# Designing a nanobody against ribonuclease VapC

The target is ribonuclease VapC from Euryarchaeota: MSAVIDTNVLIYDTFSDSGFHEKARSLLNSLDKWYVPSIVLQEYVWFFKNQGFSVKEARTMLLEYTSDPRFRSLVDDYKIILRALELLEREKLSLSRFNDTVILIHALEKGYLATFDQRLRKLATKLGVKVLPKEF

The starting nanobody, numbered sequentially like the target: EVQLVESGGGVVQPGRSLRLSCAASGFTFSDYIMHWVRQAPGKGLEWIGNILSSRLIDYNPSLKSLVTISRDDSTNTLYLQMNSLRAEDTAIYYCARSLLRSSPFDYWGKGTLVTVSS

Predicted complex (target, then binder):
Amino acid sequence: MSAVIDTNVLIYDTFSDSGFHEKARSLLNSLDKWYVPSIVLQEYVWFFKNQGFSVKEARTMLLEYTSDPRFRSLVDDYKIILRALELLEREKLSLSRFNDTVILIHALEKGYLATFDQRLRKLATKLGVKVLPKEF
Amino acid sequence: EVQLVESGGGVVQPGRSLRLSCAASGFTFSDYIMHWVRQAPGKGLEWIGNILSSRLIDYNPSLKSLVTISRDDSTNTLYLQMNSLRAEDTAIYYCARSLLRSSPFDYWGKGTLVTVSS
Repeated sequence: MSAVIDTNVLIYDTFSDSGFHEKARSLLNSLDKWYVPSIVLQEYVWFFKNQGFSVKEARTMLLEYTSDPRFRSLVDDYKIILRALELLEREKLSLSRFNDTVILIHALEKGYLATFDQRLRKLATKLGVKVLPKEF
Repeated sequence: EVQLVESGGGVVQPGRSLRLSCAASGFTFSDYIMHWVRQAPGKGLEWIGNILSSRLIDYNPSLKSLVTISRDDSTNTLYLQMNSLRAEDTAIYYCARSLLRSSPFDYWGKGTLVTVSS
């Protein structure tokens, strides 16, 4: 099976001392394809910036994913962005949830979402998206 | 020409600690993820861990509490600290490099022998 990948899955997999590292690694290795929205790649880099890592460190670790044969890039074009804003409006959510809803719009199309974020899992399930891992 | 030369092996008593070194030359050391791998007599290769930088270190979970990997990019040197050595830690220890954690190793050292024996 294949899934849209949330940023926290990549972060947990990258850092071996993180609390869900083994679960994130096992999850990614169980998938046929990793659908990664552009916003997720940007958030991954932003995480490195916020933690004080170098450009070289961020680039090298991002290449781990983009060079993997399972990697599939998803484009966050204006139609995706507008659909995410419509979803925020319908669910009565603030713009603080915007990135999550962009990810979720892609997951609605692909059917599966990989994330450890409990709020996003709850919203995804409400909208008929299957969440991975099923439990953690 | 790329060279990786391990040193610091030898005979040590159980319970002791040992620090191995890997001297690198012929390439831009800081561009590579560096790995430690070992091979016990009659056994297959066992990956110990890798390091890109002091905050990007990945360990074999079964060895994580026993070893520490570090590097010094100013001296092009990779280190492996091993603690509380046991007979089962007897092996040839190799350093290797790759561009990514998930990539095949494209160059290996010749190894250094560690024998843990009373």

All structures and outcomes here are computed, not measured: each mutation is judged from the interface of a predicted complex.

## The three CDR loops

Problem 1. What does R55F+S102A, in CDR2 and CDR3, do to the starting design?

Solution. Predicted affinity is much lower, so the start remains the running best. The binder's Arg55 hydrogen-bonds to the backbone of target Gln51 and rests against Phe53, while its Ser102 bonds to target Glu64. Neither new side chain can form such bonds, but the variant has no reliable pose, and neither mutation can be blamed alone.

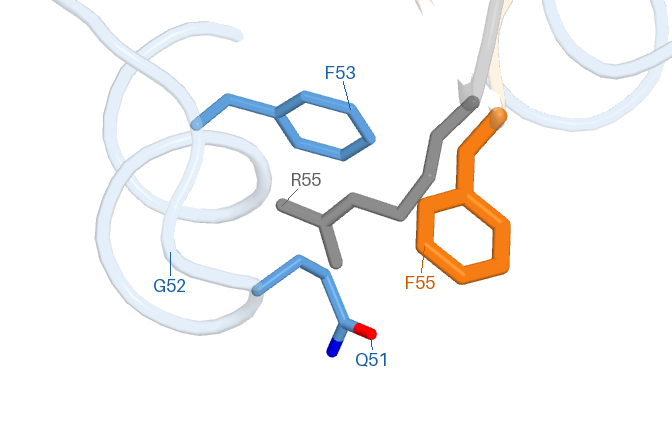
R55F, with the old side chain in gray, the new one in orange, and target Gln51, Gly52 and Phe53 in blue. Throughout, dashed lines are the polar contacts of just the one model drawn; a bond that most other predictions lack is treated as absent in the text.

Problem 2. How does D31Q+S53K, in CDR1 and CDR2, fare?

Solution. The modelled interaction gets far weaker, and the pair is dropped. Binder Asp31 forms a salt bridge with target Lys56, and binder Ser53 hydrogen-bonds to target Glu57. Glutamine lacks the charge and lysine may be too long, though the variant's placement is too uncertain to confirm either explanation.

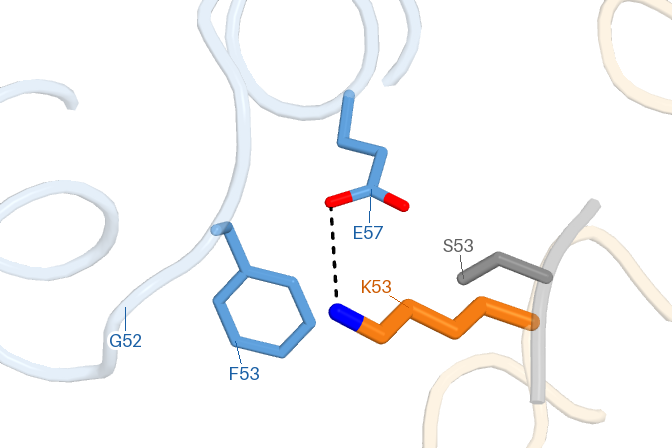
S53K beside target Gly52, Phe53 and Glu57.

Problem 3. What follows from L52F in CDR2?

Solution. Predicted affinity is higher, and L52F enters the running best. Leucine lies against target Glu57 and Thr60; phenylalanine keeps those contacts and also reaches Lys56 and Met61. The broader ring probably covers this helix face more fully.

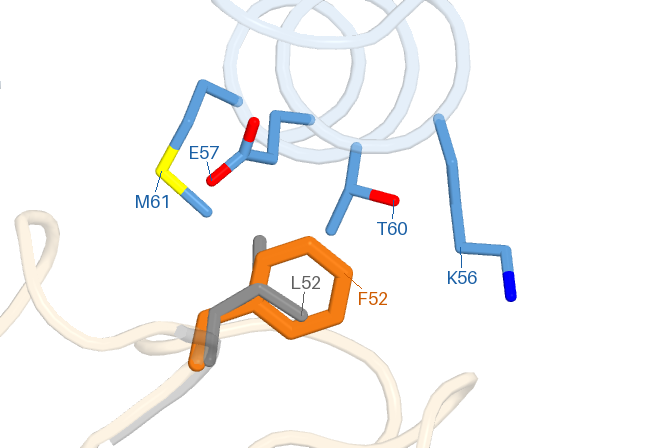
L52F with target Lys56, Glu57, Thr60 and Met61.

Problem 4. With Phe52 in the binder, what does R55I do?

Solution. It is expected to reduce affinity sharply and is not kept. Isoleucine still touches target Phe53 but loses the bond to Gln51's backbone, and binder Ser53 stops packing against target Glu57. Hydrophobic contact alone seems a poor substitute for arginine's reach and polar tip.

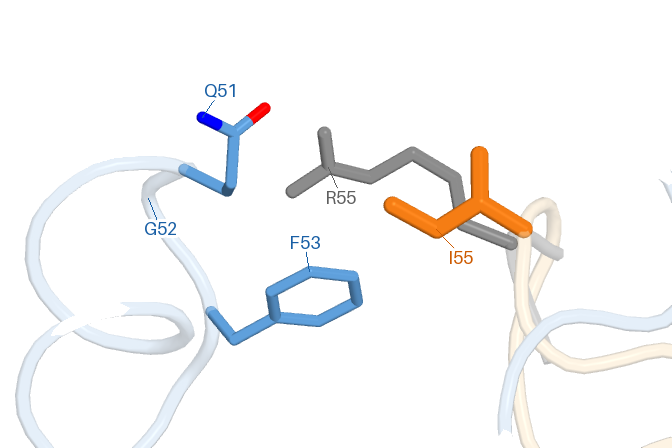
R55I near target Gln51, Gly52 and Phe53.

Problem 5. What happens when R55F+D58Y adds aromatic rings to CDR2?

Solution. Predicted affinity falls far below that of the running best, which stands. The mutations remove the groups behind Arg55's bond to target Gln51 and Asp58's salt bridge to target Arg25. With no trustworthy pose, the rings' contacts and separate effects are unknown.

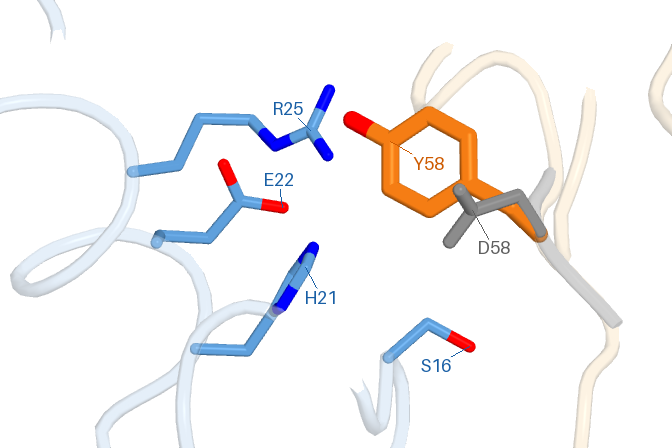
D58Y among target Ser16, His21, Glu22 and Arg25.

Problem 6. How does D31S+S53Y compare with the running best?

Solution. Its modelled interaction is much weaker, so it is set aside. Serine cannot replace the charge facing target Lys56, and tyrosine may crowd the spot where binder Ser53 meets target Glu57. Both are inferences, since the prediction settles on no clear arrangement.

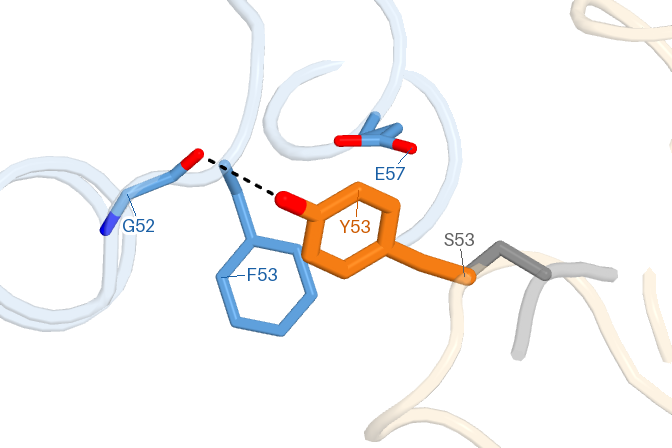
S53Y beside target Gly52, Phe53 and Glu57.

Problem 7. What does the acid-to-amide mutation D58N do?

Solution. Predicted affinity is much lower, and the binder keeps Asp58. Asparagine stays against target Ser16 and adds a hydrogen bond to it, but the salt bridge to target Arg25 disappears. That loss may be costly in this setting, although it does not establish that the bridge is indispensable.

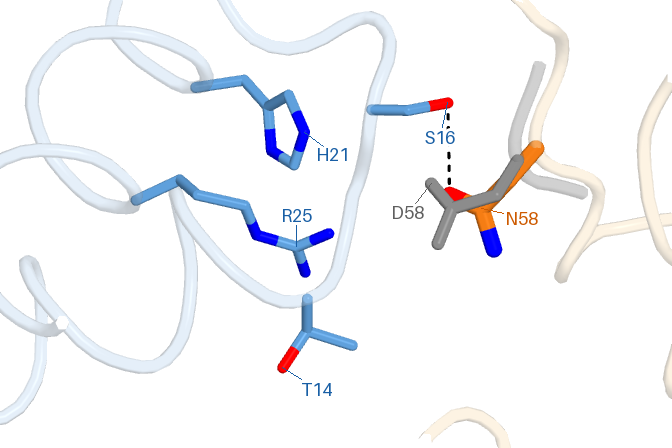
D58N with target Thr14, Ser16, His21 and Arg25.

## CDR1 and CDR3 along the target helix

Problem 8. What does S102A do on its own?

Solution. The modelled interaction gets weaker, so serine stays. Binder Ser102 bonds to target Glu64 through both backbone and side chain, whereas alanine retains only the backbone bond. The hydroxyl therefore appears useful as a donor to this acidic residue.

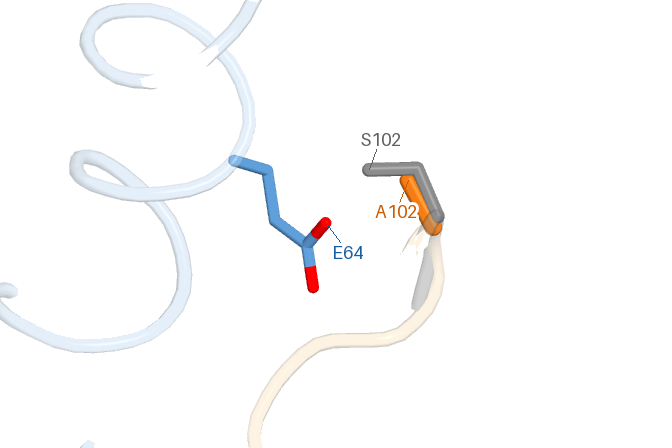
S102A opposite target Glu64.

Problem 9. How does CDR1 respond to D31W?

Solution. A large drop in predicted affinity rules it out. Tryptophan leans on target Lys56, where aspartate forms a salt bridge. This lysine seems better served by an opposite charge than by a broad ring.

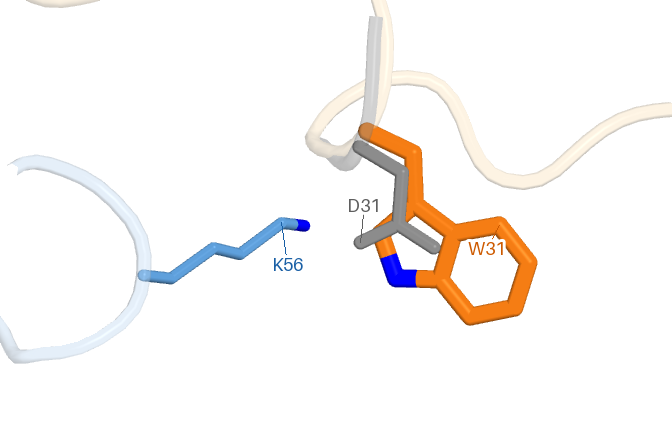
D31W opposite target Lys56.

Problem 10. What is the effect of R101L in CDR3?

Solution. It is expected to reduce affinity greatly and is discarded. Leucine keeps the backbone bond to target Glu64 and packs against that residue, but loses arginine's bond to the backbone of target Thr14. It also removes a positive charge near target Arg25, a relief that apparently cannot repay the lost polar reach.

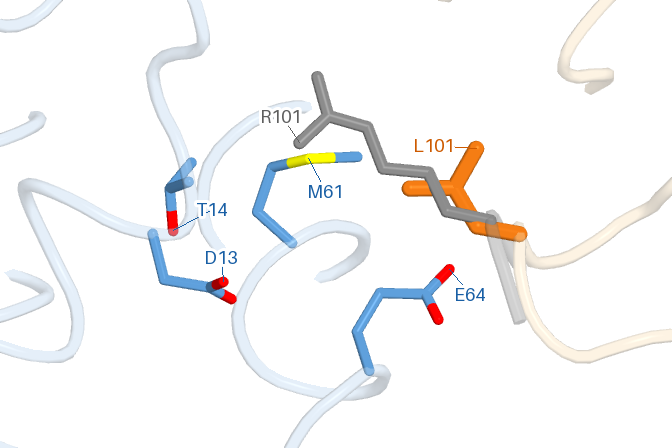
R101L among target Asp13, Thr14, Met61 and Glu64.

Problem 11. What if R101D reverses the charge?

Solution. The modelled interaction gets far weaker, and arginine remains. Aspartate might in principle attract target Arg25, but it is short and would bring negative charge near target Asp13 and Glu64. This reading is tentative because the variant cannot be placed reliably.

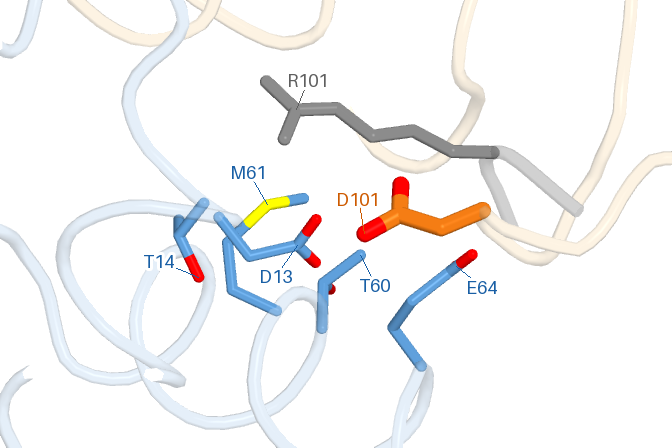
R101D, laid onto the earlier design's pose, with target Asp13, Thr14, Thr60, Met61 and Glu64.

Problem 12. How does a longer side chain, S102M, fare?

Solution. Predicted affinity is lower, leaving the running best unchanged. Like alanine, methionine preserves only the backbone bond to target Glu64. Since small and long replacements both fall short, the missing hydroxyl is the likely common cause.

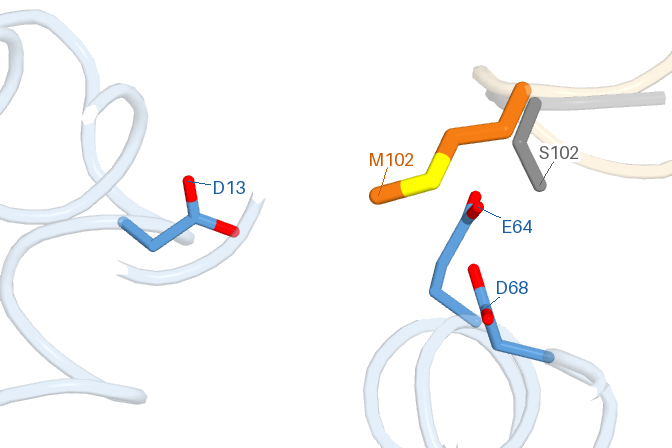
S102M near target Asp13, Glu64 and Asp68.

Problem 13. What comes of D31Y?

Solution. The modelled interaction is much weaker, so aspartate is retained. Tyrosine trades the salt bridge for packing against target Lys56, and the backbone of binder Ser30 gains a bond to that lysine. Elsewhere, binder Phe52 loses target Met61 and binder Asp58 loses its bridge to target Arg25. As with tryptophan, a ring seems unable to replace the charge.

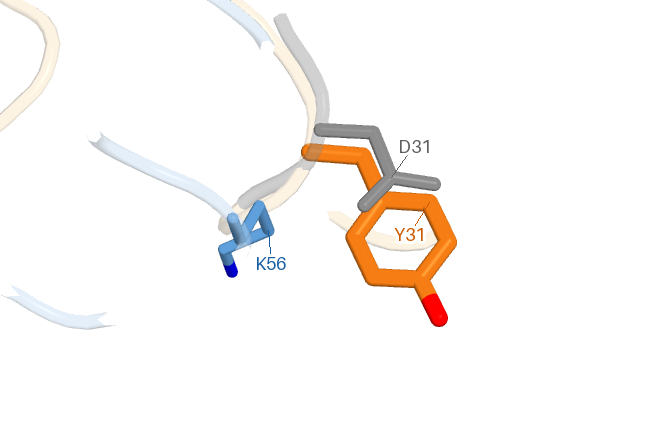
D31Y beside target Lys56.

## Across the binding face

Problem 14. What does R55Y+R101Y do across CDR2 and CDR3?

Solution. Predicted affinity is far lower, and both arginines stay. They bond to the target backbone at Gln51 and Thr14 respectively, which rigid tyrosines may struggle to do. No dependable pose emerges to test that idea.

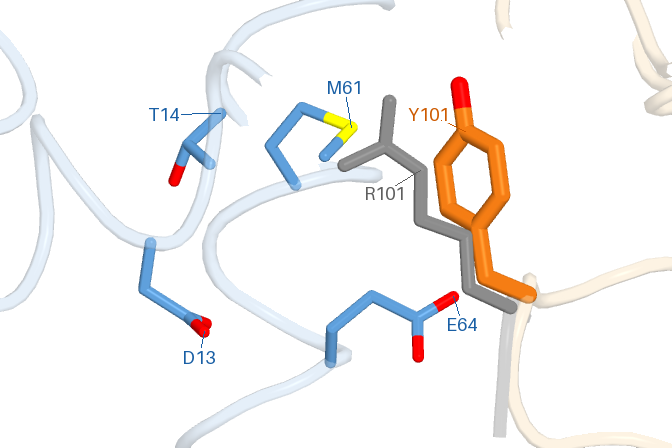
R101Y with target Asp13, Thr14, Met61 and Glu64.

Problem 15. How does the hydrophobic pair F52M+L100W perform?

Solution. It is expected to reduce affinity steeply, and neither mutation is carried forward. Met52 keeps target Glu57, Thr60 and Met61 but loses Lys56; Trp100 keeps target Leu63 but loses Glu64. Among other shifts, binder Arg101 loses its bond to target Thr14, while binder Lys64 gains links to target Ser16 and Glu22. The interface seems to rearrange, and the cost cannot be assigned to either mutation.

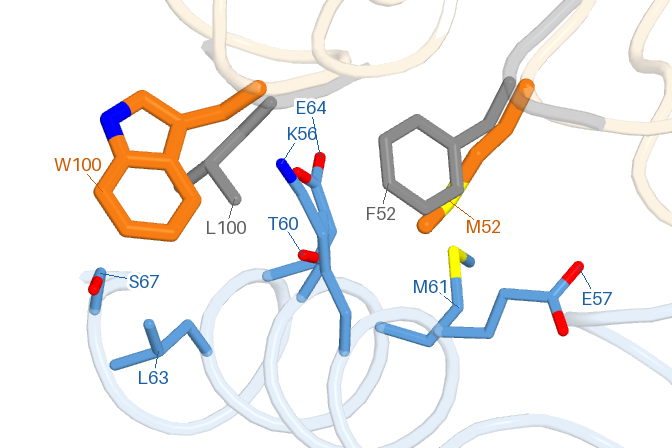
F52M+L100W along target Lys56, Glu57, Thr60, Met61, Leu63, Glu64 and Ser67.

Problem 16. What does S30R do in CDR1?

Solution. The modelled interaction gets weaker, and serine is kept. In the running best, Ser30 hydrogen-bonds to target Lys56. Arginine gives up that bond and puts a positive charge beside the lysine, probably causing repulsion.

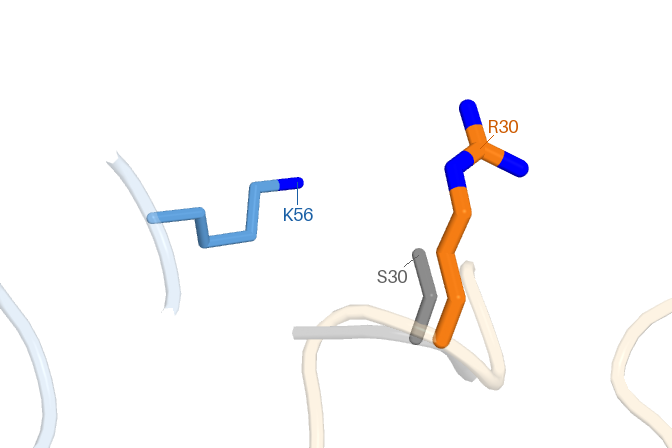
S30R beside target Lys56.

Problem 17. What results from I33F+D58S, in CDR1 and CDR2?

Solution. Predicted affinity is higher, and both mutations join the running best. Ile33 only grazes target Met61, and Phe33 only grazes Thr60 and Met61. Ser58 gives up the bridge to target Arg25 and scarcely meets Ser16. These local contacts do not explain the gain.

Elsewhere, binder Arg101 gains salt bridges to target Asp13 and Glu64 and a bond to Asp13's backbone, while binder Phe52 and Leu56 lose target Met61 and Phe53 respectively. A better-seated Arg101 may outweigh the losses, but neither mutation can take the credit alone.

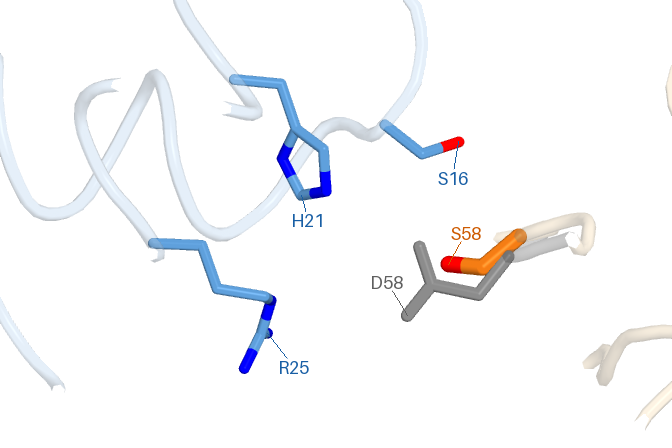
D58S near target Ser16, His21 and Arg25.

## What this target wants from a binder

The overall best design carries I33F+L52F+D58S, and its predicted affinity is much higher than the start's: EVQLVESGGGVVQPGRSLRLSCAASGFTFSDYFMHWVRQAPGKGLEWIGNIFSSRLISYNPSLKSLVTISRDDSTNTLYLQMNSLRAEDTAIYYCARSLLRSSPFDYWGKGTLVTVSS

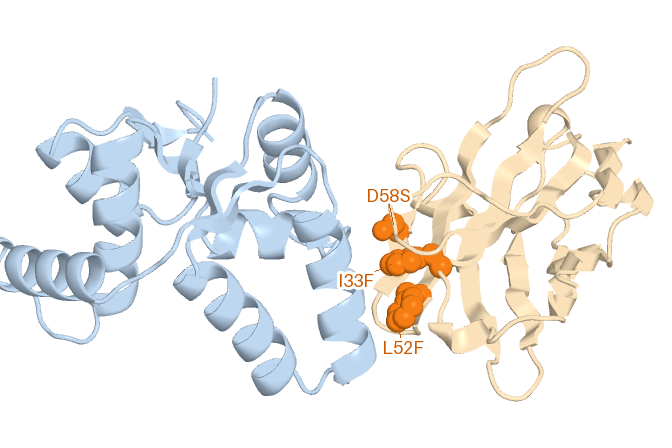
The final complex, with the target pale blue, the binder pale orange, and side chains that differ from the start as orange spheres.

In this confidently modelled interface, the predictions favor polar partners along the target helix. Binder Asp31 and Ser30 offer target Lys56 a negative charge and a hydroxyl, while the small binder residues Ser53 and Ser102 bond to target Glu57 and Glu64. Long hydrogen-bond donors suit binder positions 55 and 101: Arg55 reaches the backbone of target Gln51, and Arg101 engages target Asp13, Thr14, Glu64 and Tyr65.

For packing, the predictions prefer an aromatic ring at binder position 52, over target Lys56, Glu57 and Thr60. Binder Leu56 covers target Phe15, Glu57 and Met61, binder Leu100 meets target Leu63, and the backbone of binder Ile57 bonds to target Ser16, though none of these three is tested alone. Position 58 seems to depend on context: asparagine alone is strongly disfavored, yet serine paired with Phe33 is favored.

The predictions argue against rings in place of the binder's Asp31, a positive charge at position 30, nonpolar replacements for Ser102, and trading either Arg55 or Arg101 for hydrophobic bulk.